The target is a cyclophilin-like domain-containing protein, possibly represented here by a single domain, and the binder is a 112-residue nanobody.

Target sequence: MKLTINGNEFQCTLENNDTAKALLDKLPLTITMNELNGNEKYYNFKERFPTKSQRMSKIYEGEIMLYQNNCLVLFYETFNSGYSYTKIGKISNTENLKAAVGSDDVTVTISK

Starting nanobody sequence: EVQLVESGGGLVQAGGSLRLSCVASGIIVSKRAMAWYRQPPGNERDWVATIKYGIAEYADSVKGRFTVSRDNAKNTLYLQMNSLEPEDTATYYCWDGGTDIWGQGTLVTVSS

Predicted structure:
């Protein structure tokens, strides 16, 4: 899976789970992801995804997760968390990820 | 500099209602994970409600009675408190999770 953000391409390794498979079935996507907290971007789908939520004590830059059953989250900072997510995947090389996503809402193209 | 200023506390009879306000500066409320906490007299600070990704979550003790909302034009987070009980007596704090900044608190006293 590949993310294209402001002309930068990021390769993603996916989890072998139903949530990641459900996301793949929706590709290609072009979505505007909303900024939160200076460390993550999110997008709320109208449809529900399969979930297997786990409490995360730490989040790593480049991780891609689902919050509850419809909120896709891309993390672009490493920080401590107390929230529960379903793992989807992670960006293999996070070099330039922060610069590519910027500090505001951002358009992300997701493709196979 | 991030500042959070709570207001709207006061004395109210059991069964009554109050709306608390948290006016923010140095952040944009709609782009933050934010929370309400309360500290009953002589007790530890307890979680009340969180808003993250546009999704509100509540402590079991306040579900159905309390509602979090935002006014983006005023950069303000609200806590609507209905069906107040003496056990809701506490100092209520607004919290920005991204910076770990607290407001000064606003006192709510619920008389029987």
């Amino acid at each position: 899976m590949k993310l294209t953000i402001n002309g930068n391409e990021f390769q993603c390794t996916l989890e072998n789970n139903d949530t990641a498979k459900a996301l793949l079935d929706k590709l290609p996507l072009t979505i505007t992801m909303n900024e939160l907290n200076g460390n993550e971007k999110y997008y709320n789908f109208k449809e529900r995804f399969p979930t297997k939520s786990q409490r995360m004590s730490k989040i790593y830059e480049g991780e891609i997760m689902l919050y509850q059953n419809n909120c896709l989250v891309l993390f672009y900072e490493t920080f401590n968390s107390g929230y529960s997510y379903t793992k989807i995947g992670k960006i293999s090389n996070t070099e330039n990820l922060k610069a590519a996503v910027g500090s505001d809402d951002v358009t992300v193209t997701i493709s196979k | 500099e991030v500042q959070l200023v709570e207001s709207g506390g006061g004395l109210v009879q059991a069964g009554g209602s109050l709306r608390l306000s948290c006016v923010a500066s140095g952040i944009i409320v709609s782009k933050r994970a934010m929370a309400w906490y309360r500290q009953p007299p002589g007790n530890e600070r307890d979680w009340v409600a969180t808003i993250k990704y546009g999704i509100a979550e509540y402590a079991d003790s306040v579900k159905g009675r309390f509602t979090v909302s935002r006014d983006n034009a005023k950069n303000t987070l609200y806590l609507q408190m209905n069906s107040l009980e003496p056990e809701d007596t506490a100092t209520y704090y607004c919290w920005d999770g991204g910076t770990d900044i607290w407001g000064q608190g606003t006192l709510v006293t619920v008389s029987s």

The site combines strand residues of the target (E35, L36, E40, Y42, N44, Y67, C71, V73, F75, Y85) with loop residues (N37, G38, Q68, N80 to Y83, S103 to D105). Numbering is sequential along each chain and follows no antibody scheme. All structures and binding effects are computed, and none is measured. Each trial mutates the parent sequence, the best nanobody so far.

Trial 1 combines K31Y and R32Q in CDR1. K31 forms a salt bridge with target D104 and a backbone hydrogen bond with target N37, against which R32 also rests. Relative to the parent sequence, the pair makes the nanobody a poorer predicted binder. No reliable pose emerges, and the two mutations cannot be separated.

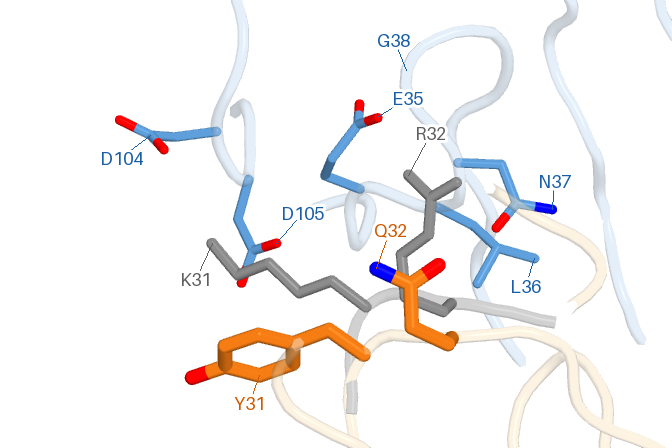
K31Y and R32Q near target E35, N37 and D104, with old side chains gray, new ones orange and target residues blue. Only one of the repeated predictions is pictured each time, with dashes for its possible hydrogen bonds; a bond that most other predictions lack is treated as absent in the text.

Trial 2 makes K31Q alone, changing the lysine paired with target D104. In silico, this should not appreciably alter affinity, and the parent sequence stays. Q31 loses the salt bridge but keeps the backbone bond to N37 and packs against target E35. A flexible, polar side chain apparently suffices without a charge.

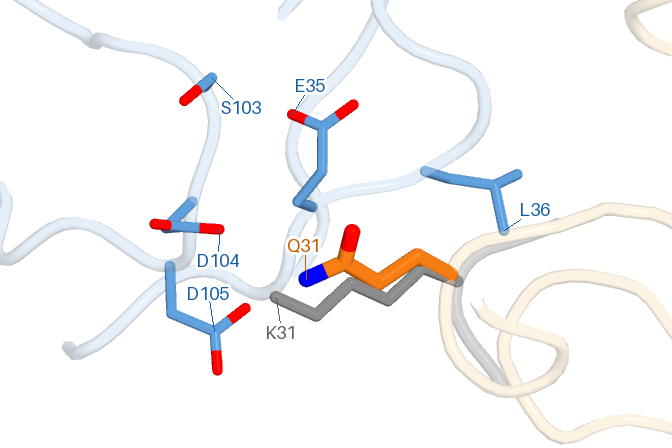
K31Q with target E35, L36 and D104.

Trial 3 makes Y53G in CDR2. Y53 sits among target L36, E40, Y42, Y67, C71, V73 and Y85, with hydrogen bonds to E40 and Y85 and a backbone hydrogen bond to N44. Introducing Y53G decreases predicted affinity. The variant's placement is uncertain, plausibly because glycine leaves this largely hydrophobic pocket empty.

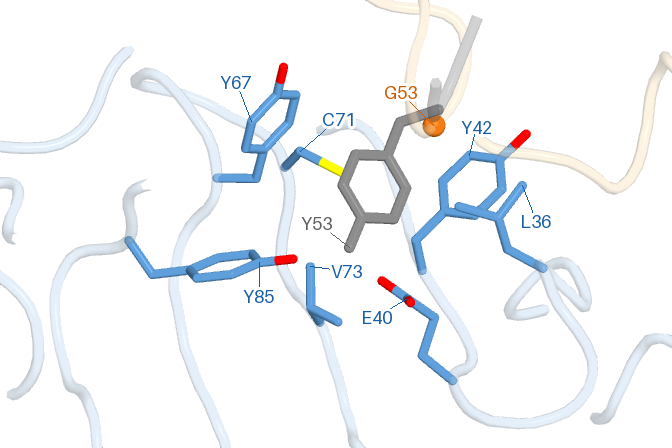
Y53G among target L36, E40, Y42, Y67 and Y85.

Trial 4 combines K31R, Y53F and G54S, altering the D104 partner, the pocket tyrosine and a glycine that grazes target Y42. The result is a poorer predicted binder than the parent sequence, with no dependable pose. Phenylalanine lacks the hydroxyl suited to E40 and Y85, although either accompanying mutation could also be responsible.

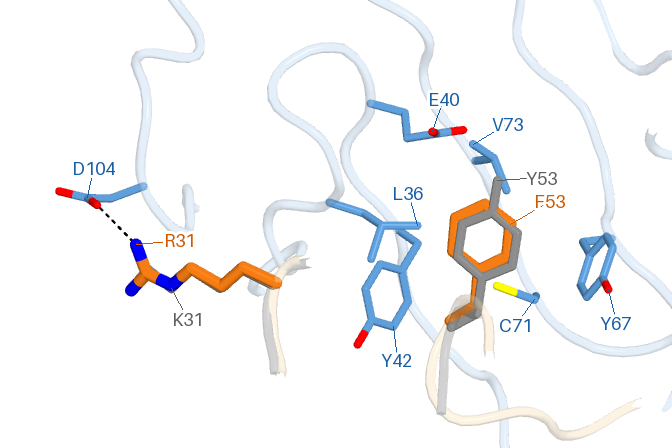
Y53F and K31R with target E40, Y42, Y67 and D104.

Trial 5 pairs R32K, at the contact with target N37, with Y53L in the pocket. In silico, the pair should lower affinity. The binding mode is unresolved. R32K preserves charge, whereas Y53L removes both ring and hydroxyl and seems the likelier cause.

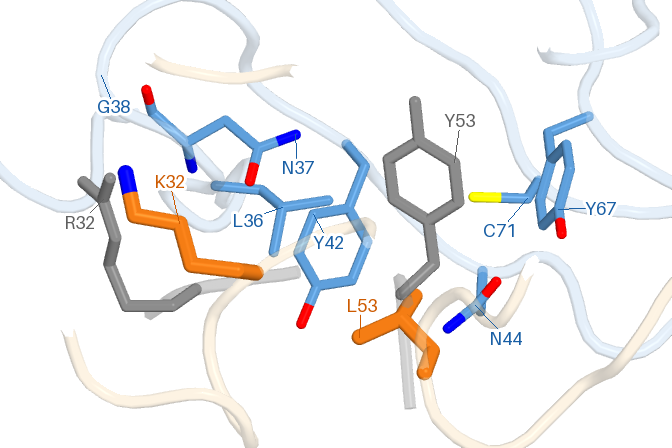
Y53L and R32K with target L36, N37, Y42 and Y67.

Trial 6 combines T50P, Y53R and I55S in CDR2. Beyond the pocket contacts of Y53, T50 lies against target Y83, and I55 against target Y67 and Q68. Introducing all three sharply decreases predicted affinity. No pose is well supported. A constrained backbone, a charge in the pocket and lost packing may each contribute.

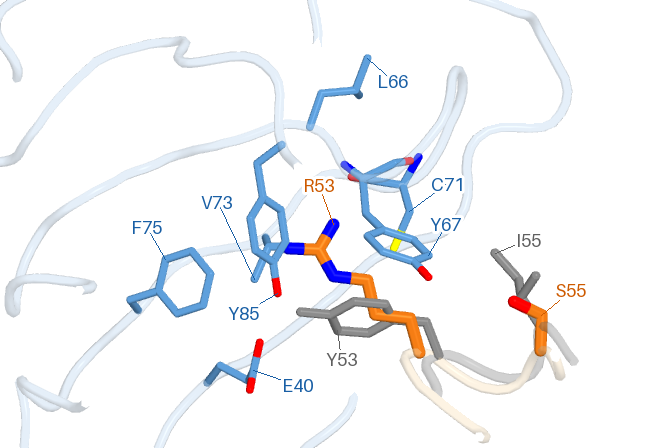
Y53R and I55S near target E40, Y67 and Y85, with the variant laid onto the earlier design's pose.

Trial 7 makes Y53L alone, replacing the tyrosine bonded to target E40 and Y85. Relative to the parent sequence, this gives a much poorer predicted binder that cannot be placed reliably. Hydrophobicity alone appears insufficient, since leucine can neither fill the pocket like a ring nor form side-chain hydrogen bonds.

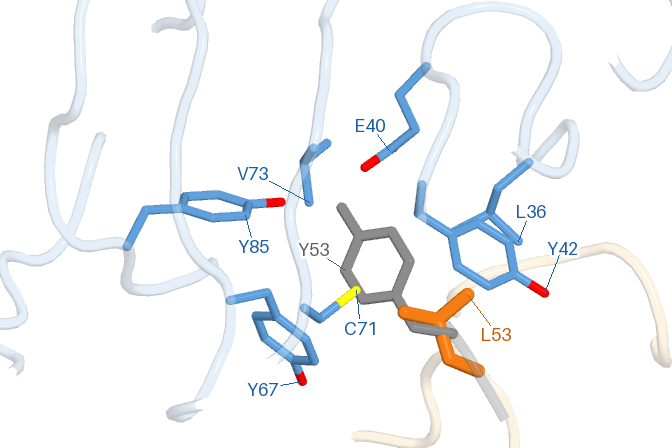
Y53L among target L36, E40, V73 and Y85.

Trial 8 combines R32T, Y53R and G54L, at residues that meet target N37, the pocket and the edge of Y42, respectively. In silico, the set should lower affinity greatly. The pose is again uncertain. Loss of the tyrosine could account for this, but the individual effects are unknown.

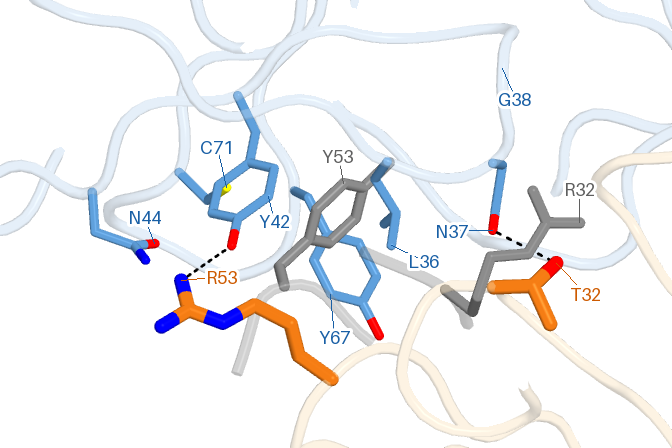
Y53R and R32T with target N37, Y42, N44 and Y67.

Trial 9 makes G98A in CDR3, where glycine only brushes target N37. Introducing G98A increases predicted affinity, and the variant becomes the parent sequence. A98 packs against N37, so the added methyl group probably fills a small gap and may also steady the loop.

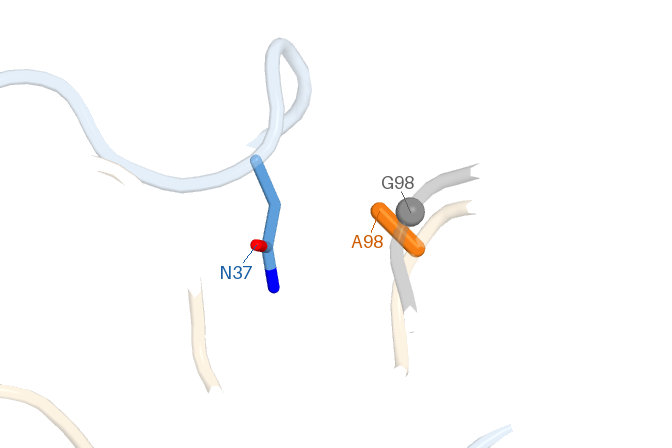
G98A beside target N37.

Trial 10 combines K31W, Y53L and I55E, changing the contacts with target D104, the pocket, and Y67 and Q68. The variant is predicted to be a much poorer binder than the parent sequence. Its orientation is undefined. Y53L was strongly unfavorable alone, so little can be inferred about the other two mutations.

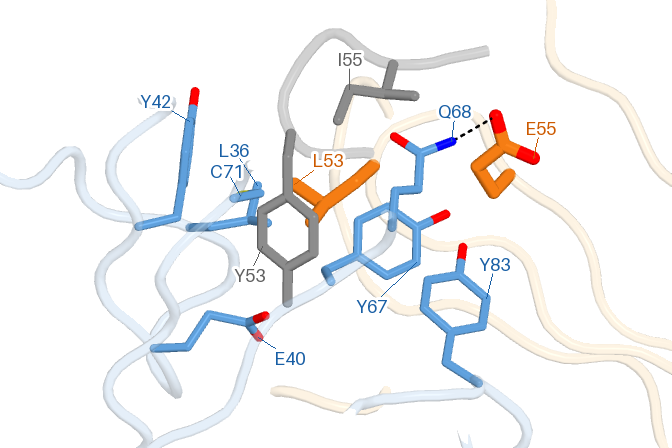
Y53L and I55E with target E40, Y42, Y67 and Q68.

Trial 11 makes K52P in CDR2. In the current parent, K52 packs against target L36 and Y83, forms a salt bridge with E40 and hydrogen-bonds to Y85. In silico, K52P should lower affinity. No trustworthy pose is found, perhaps because proline distorts the backbone immediately before Y53.

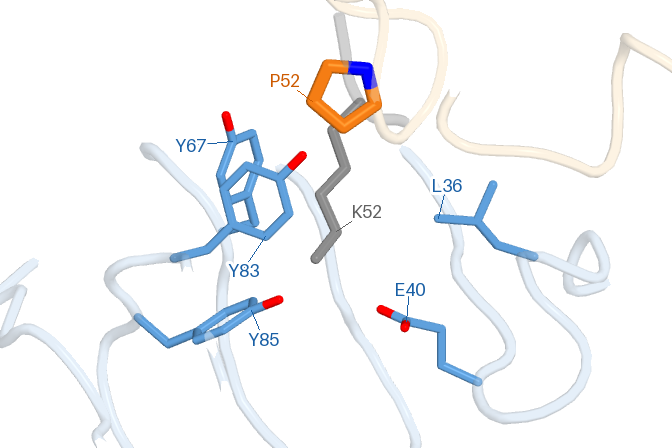
K52P with target L36, E40, Y83 and Y85.

Trial 12 makes I55F, at the residue resting on target Y67 and Q68. Introducing I55F leaves predicted affinity about unchanged, and I55 is retained. F55 touches the same residues, suggesting that this spot accepts a ring but gains nothing from it.

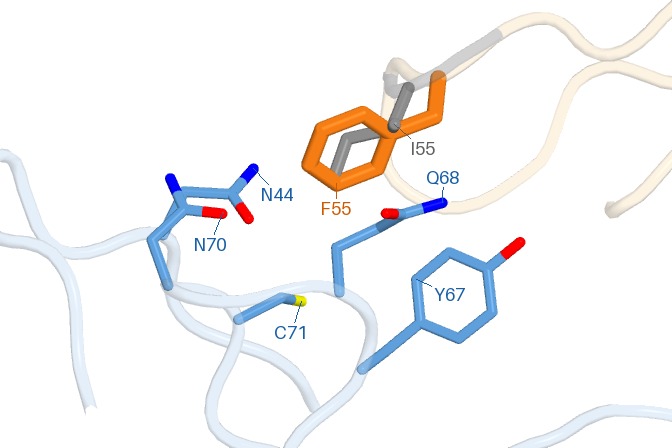
I55F beside target Y67 and Q68.

Trial 13 makes K31L, replacing the lysine that bonds to target N37 and D104. Relative to the parent sequence, K31L gives a much poorer predicted binder, without a settled pose. Because glutamine was tolerated, the lost charge is an unlikely explanation by itself. A branched, nonpolar side chain probably fits badly beside acidic E35 and D104.

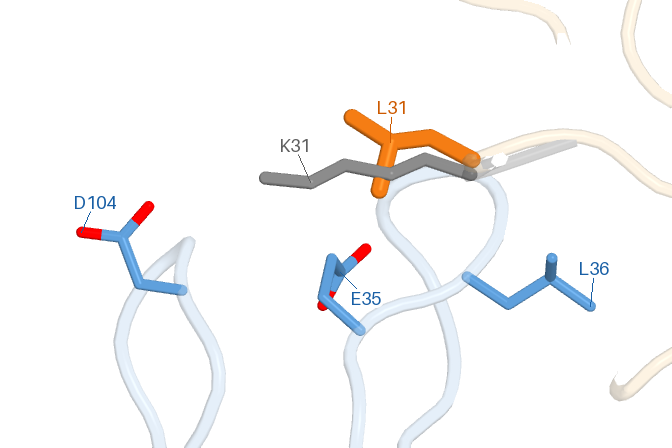
K31L with target E35, L36 and D104.

Trial 14 makes K52I, changing the lysine that packs on target L36 and Y83 and bonds to E40 and Y85. In silico, K52I should raise affinity greatly, and it is carried forward. I52 packs against L36, Y67 and Y83, while binder I55 loses contact with Q68. These hydrophobic surroundings probably suit isoleucine better than a partly buried charge, even at the cost of a salt bridge. The proline result is therefore more readily attributed to shape or backbone strain than to lost polar bonds.

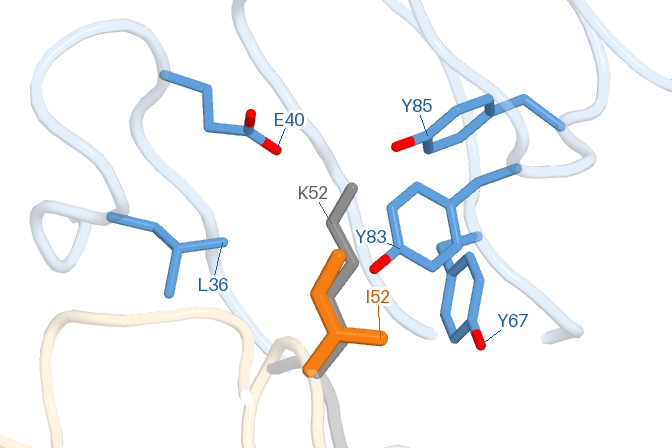
K52I with target L36, E40, Y67 and Y83.

Trial 15 combines S30R in CDR1 with A56L and E57Y in CDR2. S30 and A56 make no persistent target contact, while E57 hydrogen-bonds to target Y67 and Q68. Introducing the three increases predicted affinity, and all enter the parent sequence. R30 forms salt bridges with target D104 and D105, Y57 keeps the bonds to Y67 and Q68, and L56 remains out of steady contact. Binder K31 gains packing against E35, and I52 loses its contact with Y67. Charge pairing with the acidic loop is a plausible reason, though no mutation is isolated.

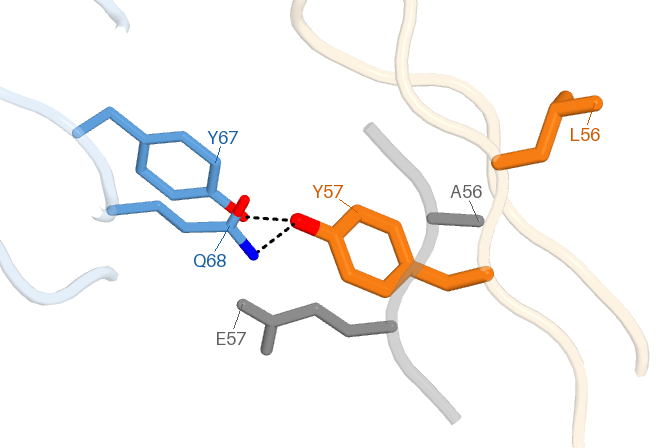
E57Y and A56L with target Y67 and Q68.

Trial 16 pairs M34L in CDR1 with G97Y in CDR3, where neither original residue consistently touches the target. Relative to the parent sequence, the pair makes a better predicted binder and is kept. Y97 packs against target Y83 and hydrogen-bonds to the backbone of G82, while L34 makes no lasting contact. The added aromatic contact may explain the gain, but an indirect effect of L34 cannot be excluded.

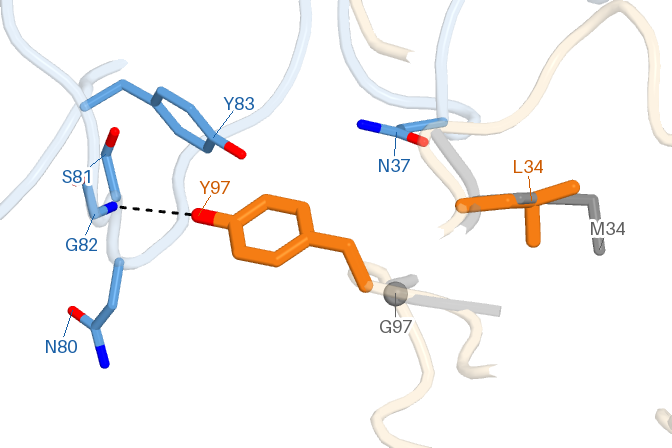
G97Y and M34L with target N37, G82 and Y83.

The best design overall carries S30R, M34L, K52I, A56L, E57Y, G97Y and G98A. It is predicted to bind far better than the starting nanobody, and its interface is modelled with confidence.

Final sequence: EVQLVESGGGLVQAGGSLRLSCVASGIIVRKRALAWYRQPPGNERDWVATIIYGILYYADSVKGRFTVSRDNAKNTLYLQMNSLEPEDTATYYCWDYATDIWGQGTLVTVSS

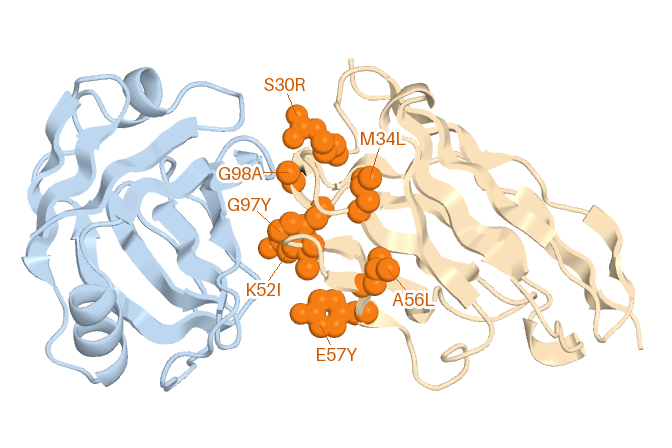
The final complex, with the target pale blue, the binder pale orange and side chains that differ from the start as orange spheres.

For this target, the predictions favor an interface centered on binder Y53, whose ring fills the strand pocket and whose hydroxyl suits target E40 and Y85. Position 52 favors a hydrophobic side chain such as isoleucine near target Y83. Target N37 is held by backbone bonds from binder residues 31 and 33 and by packing from R32 and A98, with alanine preferred to glycine at 98. Position 31 suits a flexible, polar residue such as lysine or glutamine, while 55 accepts isoleucine or phenylalanine.

With less certainty, since each arrived alongside other mutations, the predictions favor arginine at 30 facing target D104 and D105, a hydrogen-bonding tyrosine at 57 toward Y67 and Q68, and tyrosine at 97 against G82 and Y83. They disfavor leucine at 31, proline at 52 and replacement of Y53, since every variant lacking that tyrosine is predicted to bind more weakly.